Mutating a minibinder against a nuclear transport factor 2 family protein

The target is a nuclear transport factor 2 family protein from Alphaproteobacteria.

Target sequence: MLIYTEMEAAMRTDDADRYAALLAENFEYVRHKSQDTIGREAMRNLLTKVWRPGNRTIEDLRCLYENDDILVVHTTLSFASGSREGAMIVHHKRDGLIVRAESGVSDLSDGARPGSVPQRIPTHSAAPGSGPIPHETSI

Starting binder sequence: FRERYRGLSEEERDRELRKMVERVRRKHPGDPKVKEKIALAKMIYDYSKSEENFLDAMDILNALL

A model of the two together, with the target as the first chain:
Amino acid sequence: MLIYTEMEAAMRTDDADRYAALLAENFEYVRHKSQDTIGREAMRNLLTKVWRPGNRTIEDLRCLYENDDILVVHTTLSFASGSREGAMIVHHKRDGLIVRAESGVSDLSDGARPGSVPQRIPTHSAAPGSGPIPHETSI
Amino acid sequence: FRERYRGLSEEERDRELRKMVERVRRKHPGDPKVKEKIALAKMIYDYSKSEENFLDAMDILNALL
Repeated sequence: MLIYTEMEAAMRTDDADRYAALLAENFEYVRHKSQDTIGREAMRNLLTKVWRPGNRTIEDLRCLYENDDILVVHTTLSFASGSREGAMIVHHKRDGLIVRAESGVSDLSDGARPGSVPQRIPTHSAAPGSGPIPHETSI
Repeated sequence: FRERYRGLSEEERDRELRKMVERVRRKHPGDPKVKEKIALAKMIYDYSKSEENFLDAMDILNALL
């Protein structure tokens, strides 16, 4: 069962309950940086607090791949603070529900990185020539 | 409670969050429900590191003291 369309709708409307409905009862979210894990109810609480109107802007949101077992999403967010980030999120599915999500997040606040802004693409294919942003990111 | 923590720099907020996490851990050693609440608070703050997220994270931790 493909779920990306429903997930996108929840994310674009800041609807934490709608997003949580895609999660299995045994859902586990893992932050790679800290190795912390939270379950379904804690995830709903997290999104309820951080998905406030005006708190973030979705600059990019794409399904990179989905089949019955996984959903890979890329997103670029900007926040009211002026910071920006890119995230790659891998969702593992069972019976059309997400049982585990793992995320990698990159800081995109490029004003602090003169001379170089490599794009961190979800398919780190090591094919930068096909990448959207040249290394010279004098962008 | 929240008013005591307004106006801090990001470095000060990072420090205060770490201090509060350690207080909660000492009060509830090995409690898996508390461990998850700590993880939740840290994820709220790390989402965008705004003052509002910091205060929300601190509220969660304070309720466990």

All structures and binding effects described here are computed predictions, not experimental measurements.

The first mutant is Y47E. In the starting design, our initial reference, Y47 on binder helix 2 lies against target V50, R56 and F79 and hydrogen-bonds to W51 and R56. The mutant underperforms in silico. Glutamate keeps only the V50 contact, and binder S48 and N53 lose their partners too. The site probably needs the ring's reach and surface, which a short, charged side chain cannot supply.

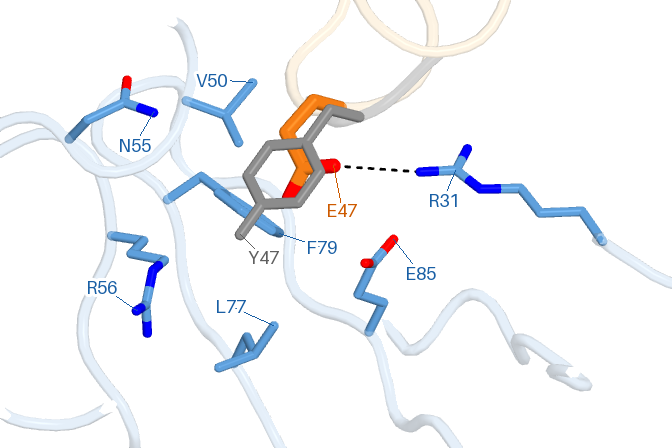
Y47E, with the old side chain in gray, the new one in orange, and target residues including V50, R56 and F79 in blue. These views use one predicted model apiece and draw its polar contacts as dashes; the description keeps to bonds found in a majority of the models.

M43F changes a helix 2 methionine nestled among target Y29, R31, D36, I38 and L46. In silico it underperforms by a wide margin, and the binder cannot be placed reliably. Methionine can bend to fit its surroundings, whereas a rigid ring is probably too bulky here.

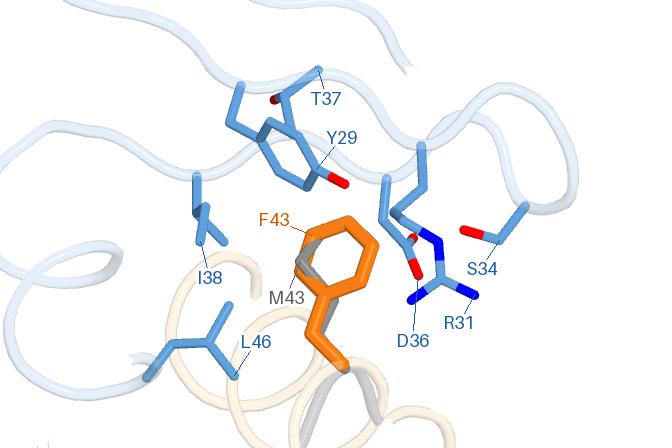
M43F laid onto the reference pose, with target Y29, R31, D36, I38 and L46.

E36Q, S50P and I60L come together. Binder E36 touches target I38 and A42 and hydrogen-bonds to the G39 backbone, S50 in the following loop grazes target R52, and I60 on helix 3 leans on target K49. This mutant underperforms badly in silico, with no dependable pose. Losing the charge or stiffening the loop could hurt, but the effects cannot be separated.

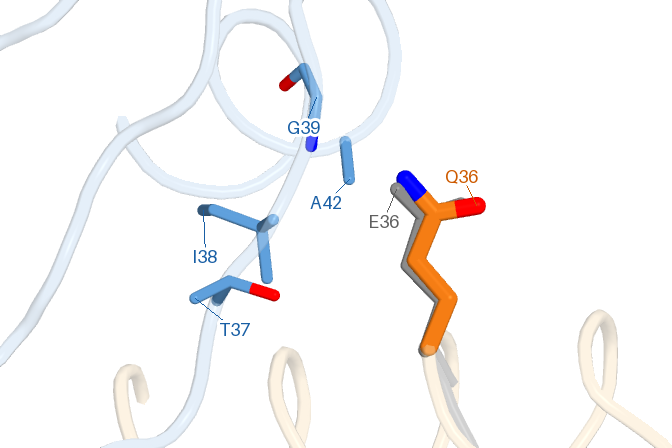
E36Q laid onto the reference pose, with target I38, G39 and A42.

E36A, Y47L and I60Y replace the binder residues that meet target G39, W51 and K49, respectively. The combination greatly underperforms in silico, and its placement is uncertain. Neither alanine nor leucine can make side-chain hydrogen bonds, a plausible cost, although the larger residue at 60 may also contribute.

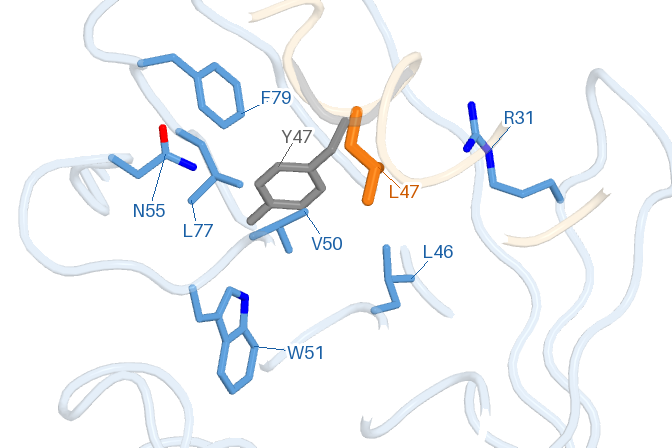
Y47L laid onto the reference pose, with target V50, W51 and F79.

A39T enlarges a helix 2 alanine resting against target D36. It underperforms the reference in silico. Threonine adds a contact with target I38, and new hydrogen bonds form to the target's tail, but binder K42 loses its salt bridge to D36 and M43 parts from the same residue. A branched side chain seems to disturb this close fit.

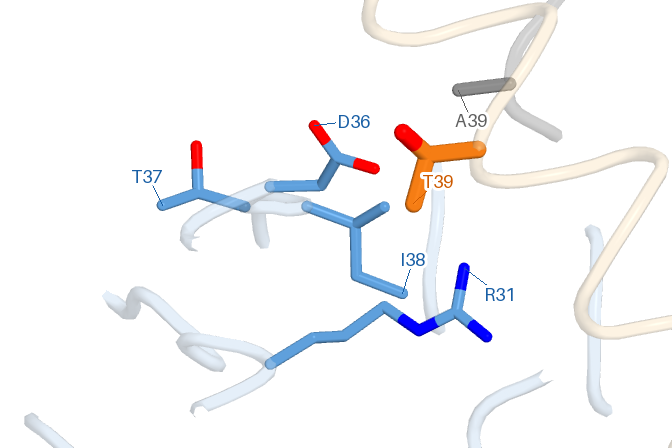
A39T beside target D36, T37 and I38.

E36F alone replaces the glutamate that touches target I38 and A42 and bonds to the G39 backbone. The result is a mutant that severely underperforms in silico and has no trustworthy pose. A carboxylate suits an exposed backbone NH near the start of a helix, and phenylalanine probably forfeits that anchor.

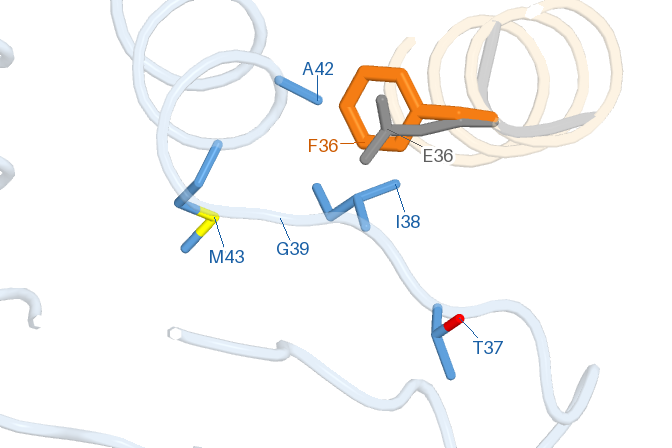
E36F laid onto the reference pose, with target I38, G39 and A42.

A39K, I44M and Y47F all fall on helix 2. Binder A39 meets target D36, I44 meets L46 and K49, and Y47 bonds to W51 and R56. In silico the trio heavily underperforms, and the arrangement of the complex is doubtful. Crowding at 39 and loss of the tyrosine hydroxyl are both possible causes.

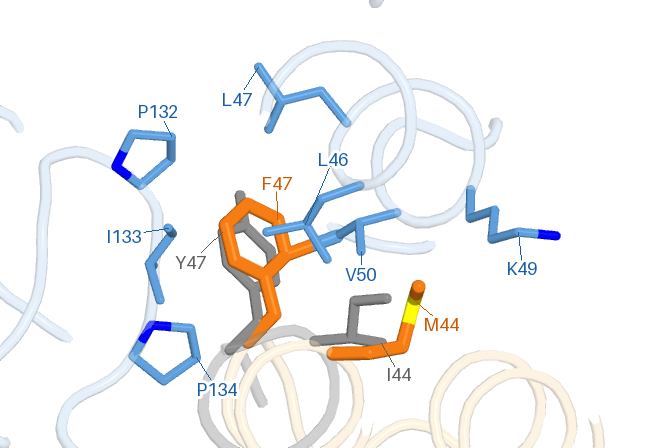
Y47F and I44M near target L46, K49 and V50.

F1M is paired with L40E. Binder F1 has no lasting target contact, while L40 on helix 2 lies across target A42, N45 and L46. The pair outperforms in silico and becomes the reference. M1 stays clear of the target, E40 retains only A42, and binder I60 leaves target K49. These contacts do not explain the gain, though an acid may suit the nearby positive charge of K49. Neither mutation can be credited alone.

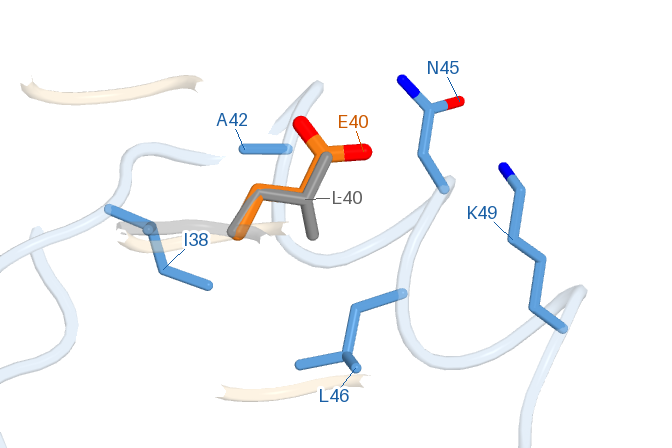
L40E with target A42, N45, L46 and K49.

L17S, E40S and D46N alter a helix 1 leucine with no steady target partner, the glutamate against target A42, and an aspartate salt-bridged to target R31. This mutant underperforms sharply in silico. S40 only brushes its neighbors, N46 loses the bridge, and both N46 and S17 skim the target's tail. Removing the acids may matter, as may weakening the binder's own fold at 17.

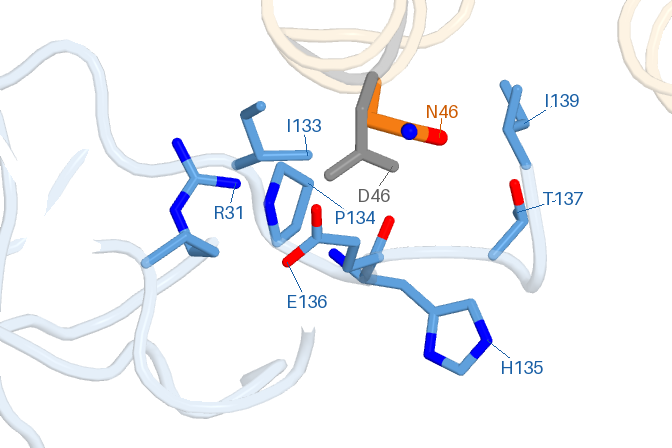
D46N with target R31, H135, E136, T137 and I139.

Next are K37Y, E40K and E52D. Binder K37 just reaches target N45, E40 sits against A42, and E52 lightly touches R52. Together they underperform drastically in silico, leaving the pose unresolved. A lysine at 40 might repel target K49, but that mutation is not isolated.

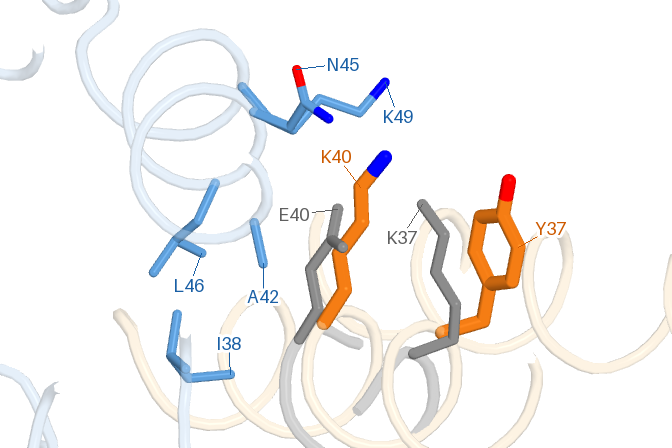
E40K and K37Y near target A42, N45 and K49.

K37T shortens the helix 2 lysine that grazes target N45. The mutant underperforms in silico. Threonine makes no lasting target contact, while binder I60 returns to target K49. Such small changes explain little, but threonine's weaker helix preference may play a part.

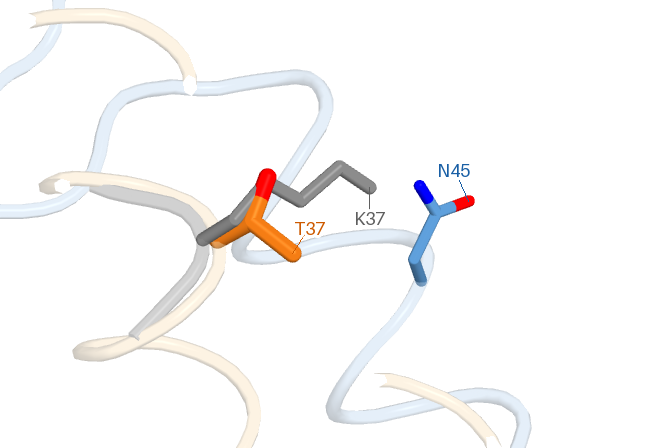
K37T beside target N45.

E40F puts a ring in place of the glutamate against target A42. In silico, it underperforms by a large margin. Yet F40 covers target A42, N45 and L46, and binder D56 gains a salt bridge to target K49. More contact is not necessarily better, and this position appears to prefer an acid to hydrophobic bulk.

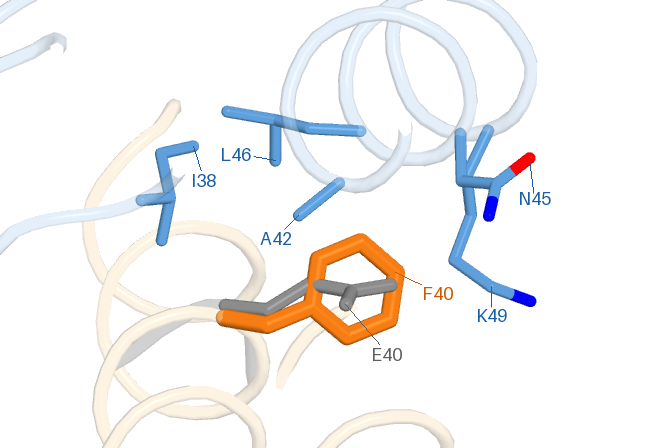
E40F with target A42, N45, L46 and K49.

K49Y and E52P change a binder loop lysine with no steady target contact and a helix 3 glutamate that skims target R52. The double mutant strongly underperforms in silico. Y49 reaches target I133 and H135, the binder shifts, and its K42 and M43 lose hold of target D36. Either the new ring or the proline's backbone constraint could drive the displacement.

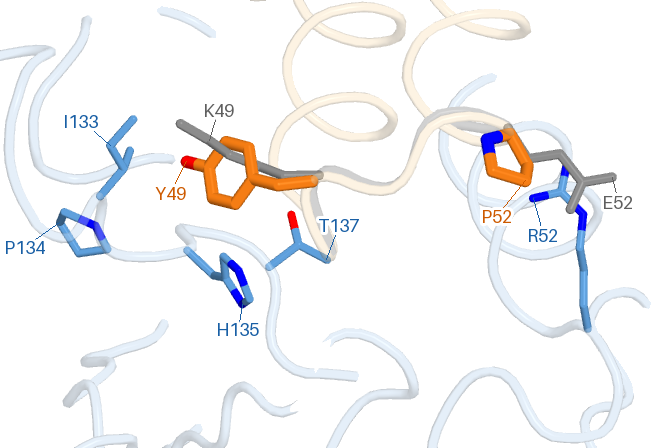
K49Y and E52P with target R52, I133 and H135.

I44T replaces the helix 2 isoleucine lying against target L46 and K49. It outperforms in silico and is carried forward as the reference. Threonine still touches target K49, which now forms a salt bridge with binder E40, and binder Y47 gains contacts with target T137 and I139. The smaller, more polar side chain may leave the lysine room to reach the glutamate.

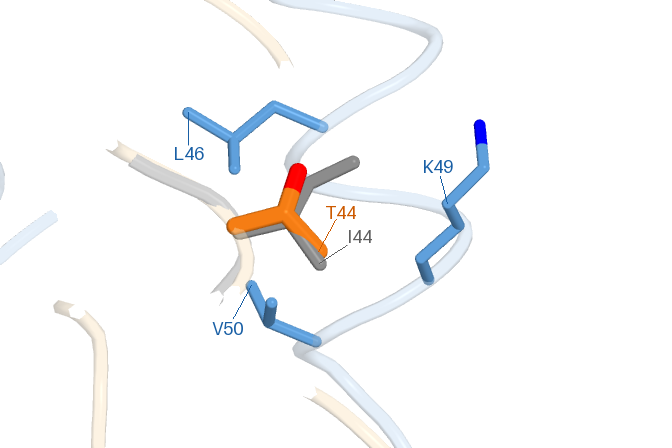
I44T with target L46, K49 and V50.

S50D, D56N and A63G are made together. Binder S50 and A63 have no steady target contacts in this reference, while D56 touches target K49 and salt-bridges to R52. The set outperforms in silico, so all three join the reference. D50 takes over the R52 bridge, N56 stays against K49, and G63 remains free of the target. Binder E52 also settles against R52, while Y47 releases the target's tail and I60 leaves K49. The loop may be a better place for the acid, though individual contributions are unknown.

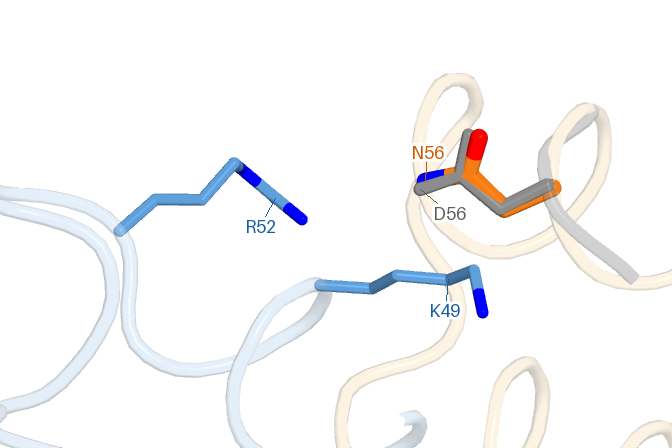
D56N with target K49 and R52.

R18M accompanies E36F. Binder R18, on helix 1, has no lasting target contact, and E36 still touches target I38 and A42 and bonds to G39. This mutant underperforms in silico. M18 stays off the target, F36 meets T37 instead, the pose moves, and binder E40 loses its bridge to target K49. This fits an anchoring role for E36, although R18M may contribute.

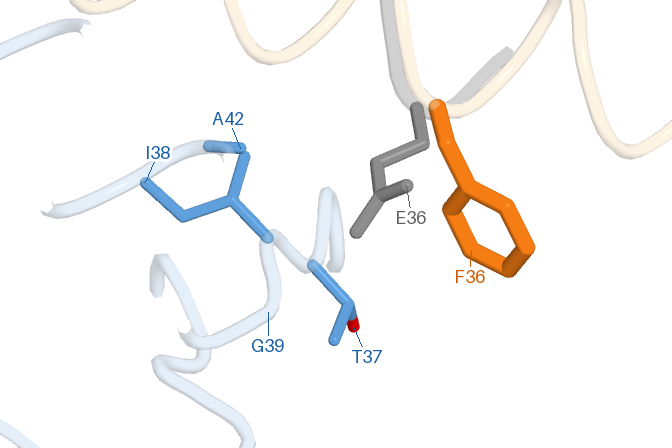
E36F with target T37, I38, G39 and A42.

E40L and T44I restore two starting residues. In the reference, binder E40 touches target A42 and salt-bridges to K49, and T44 now rests against target L46. The reversal underperforms dramatically in silico. L40 regains target N45 and L46, and I44 regains K49, but the salt bridge is gone. The polar pair probably complements the lysine better than extra hydrophobic surface does.

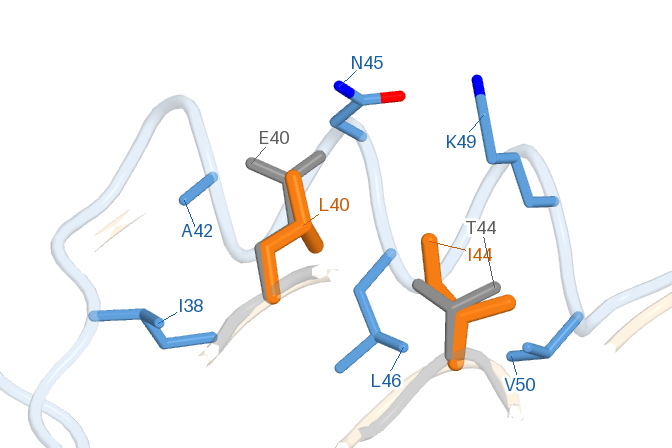
E40L and T44I with target A42, N45, L46 and K49.

The best design overall is the reference carrying F1M, L40E, I44T, S50D, D56N and A63G. It far outperforms the starting design in silico, and its interface is predicted with confidence.

Final binder sequence: MRERYRGLSEEERDRELRKMVERVRRKHPGDPKVKEKIAEAKMTYDYSKDEENFLNAMDILNGLL

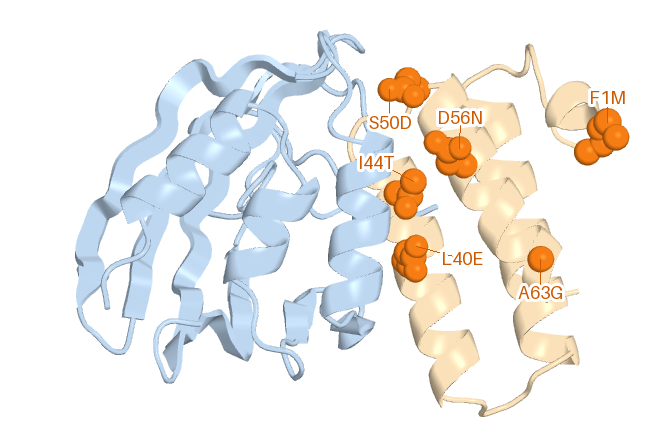
The final complex, with the target in pale blue, the binder in pale orange, and side chains that differ from the start as orange spheres.

The predictions favor a binder whose helix 2 carries the interface. They favor a flexible methionine at 43 among target Y29, R31, I38 and L46, a tyrosine at 47 against V50, W51, R56 and F79, and a glutamate at 36 for the G39 backbone. Binder position 39 does best small, beside the salt bridge from binder K42 to target D36.

Around these residues, the predictions favor acids facing the target's positive charges: binder E40 toward K49, helped by a small threonine at 44, and, on less direct evidence, D46 toward R31 and D50 toward R52. They argue against phenylalanine at binder positions 36, 40 and 43, glutamate at 47, and threonine at 37 or 39. Added contacts are not expected to help when they cost a well-placed salt bridge or hydrogen bond.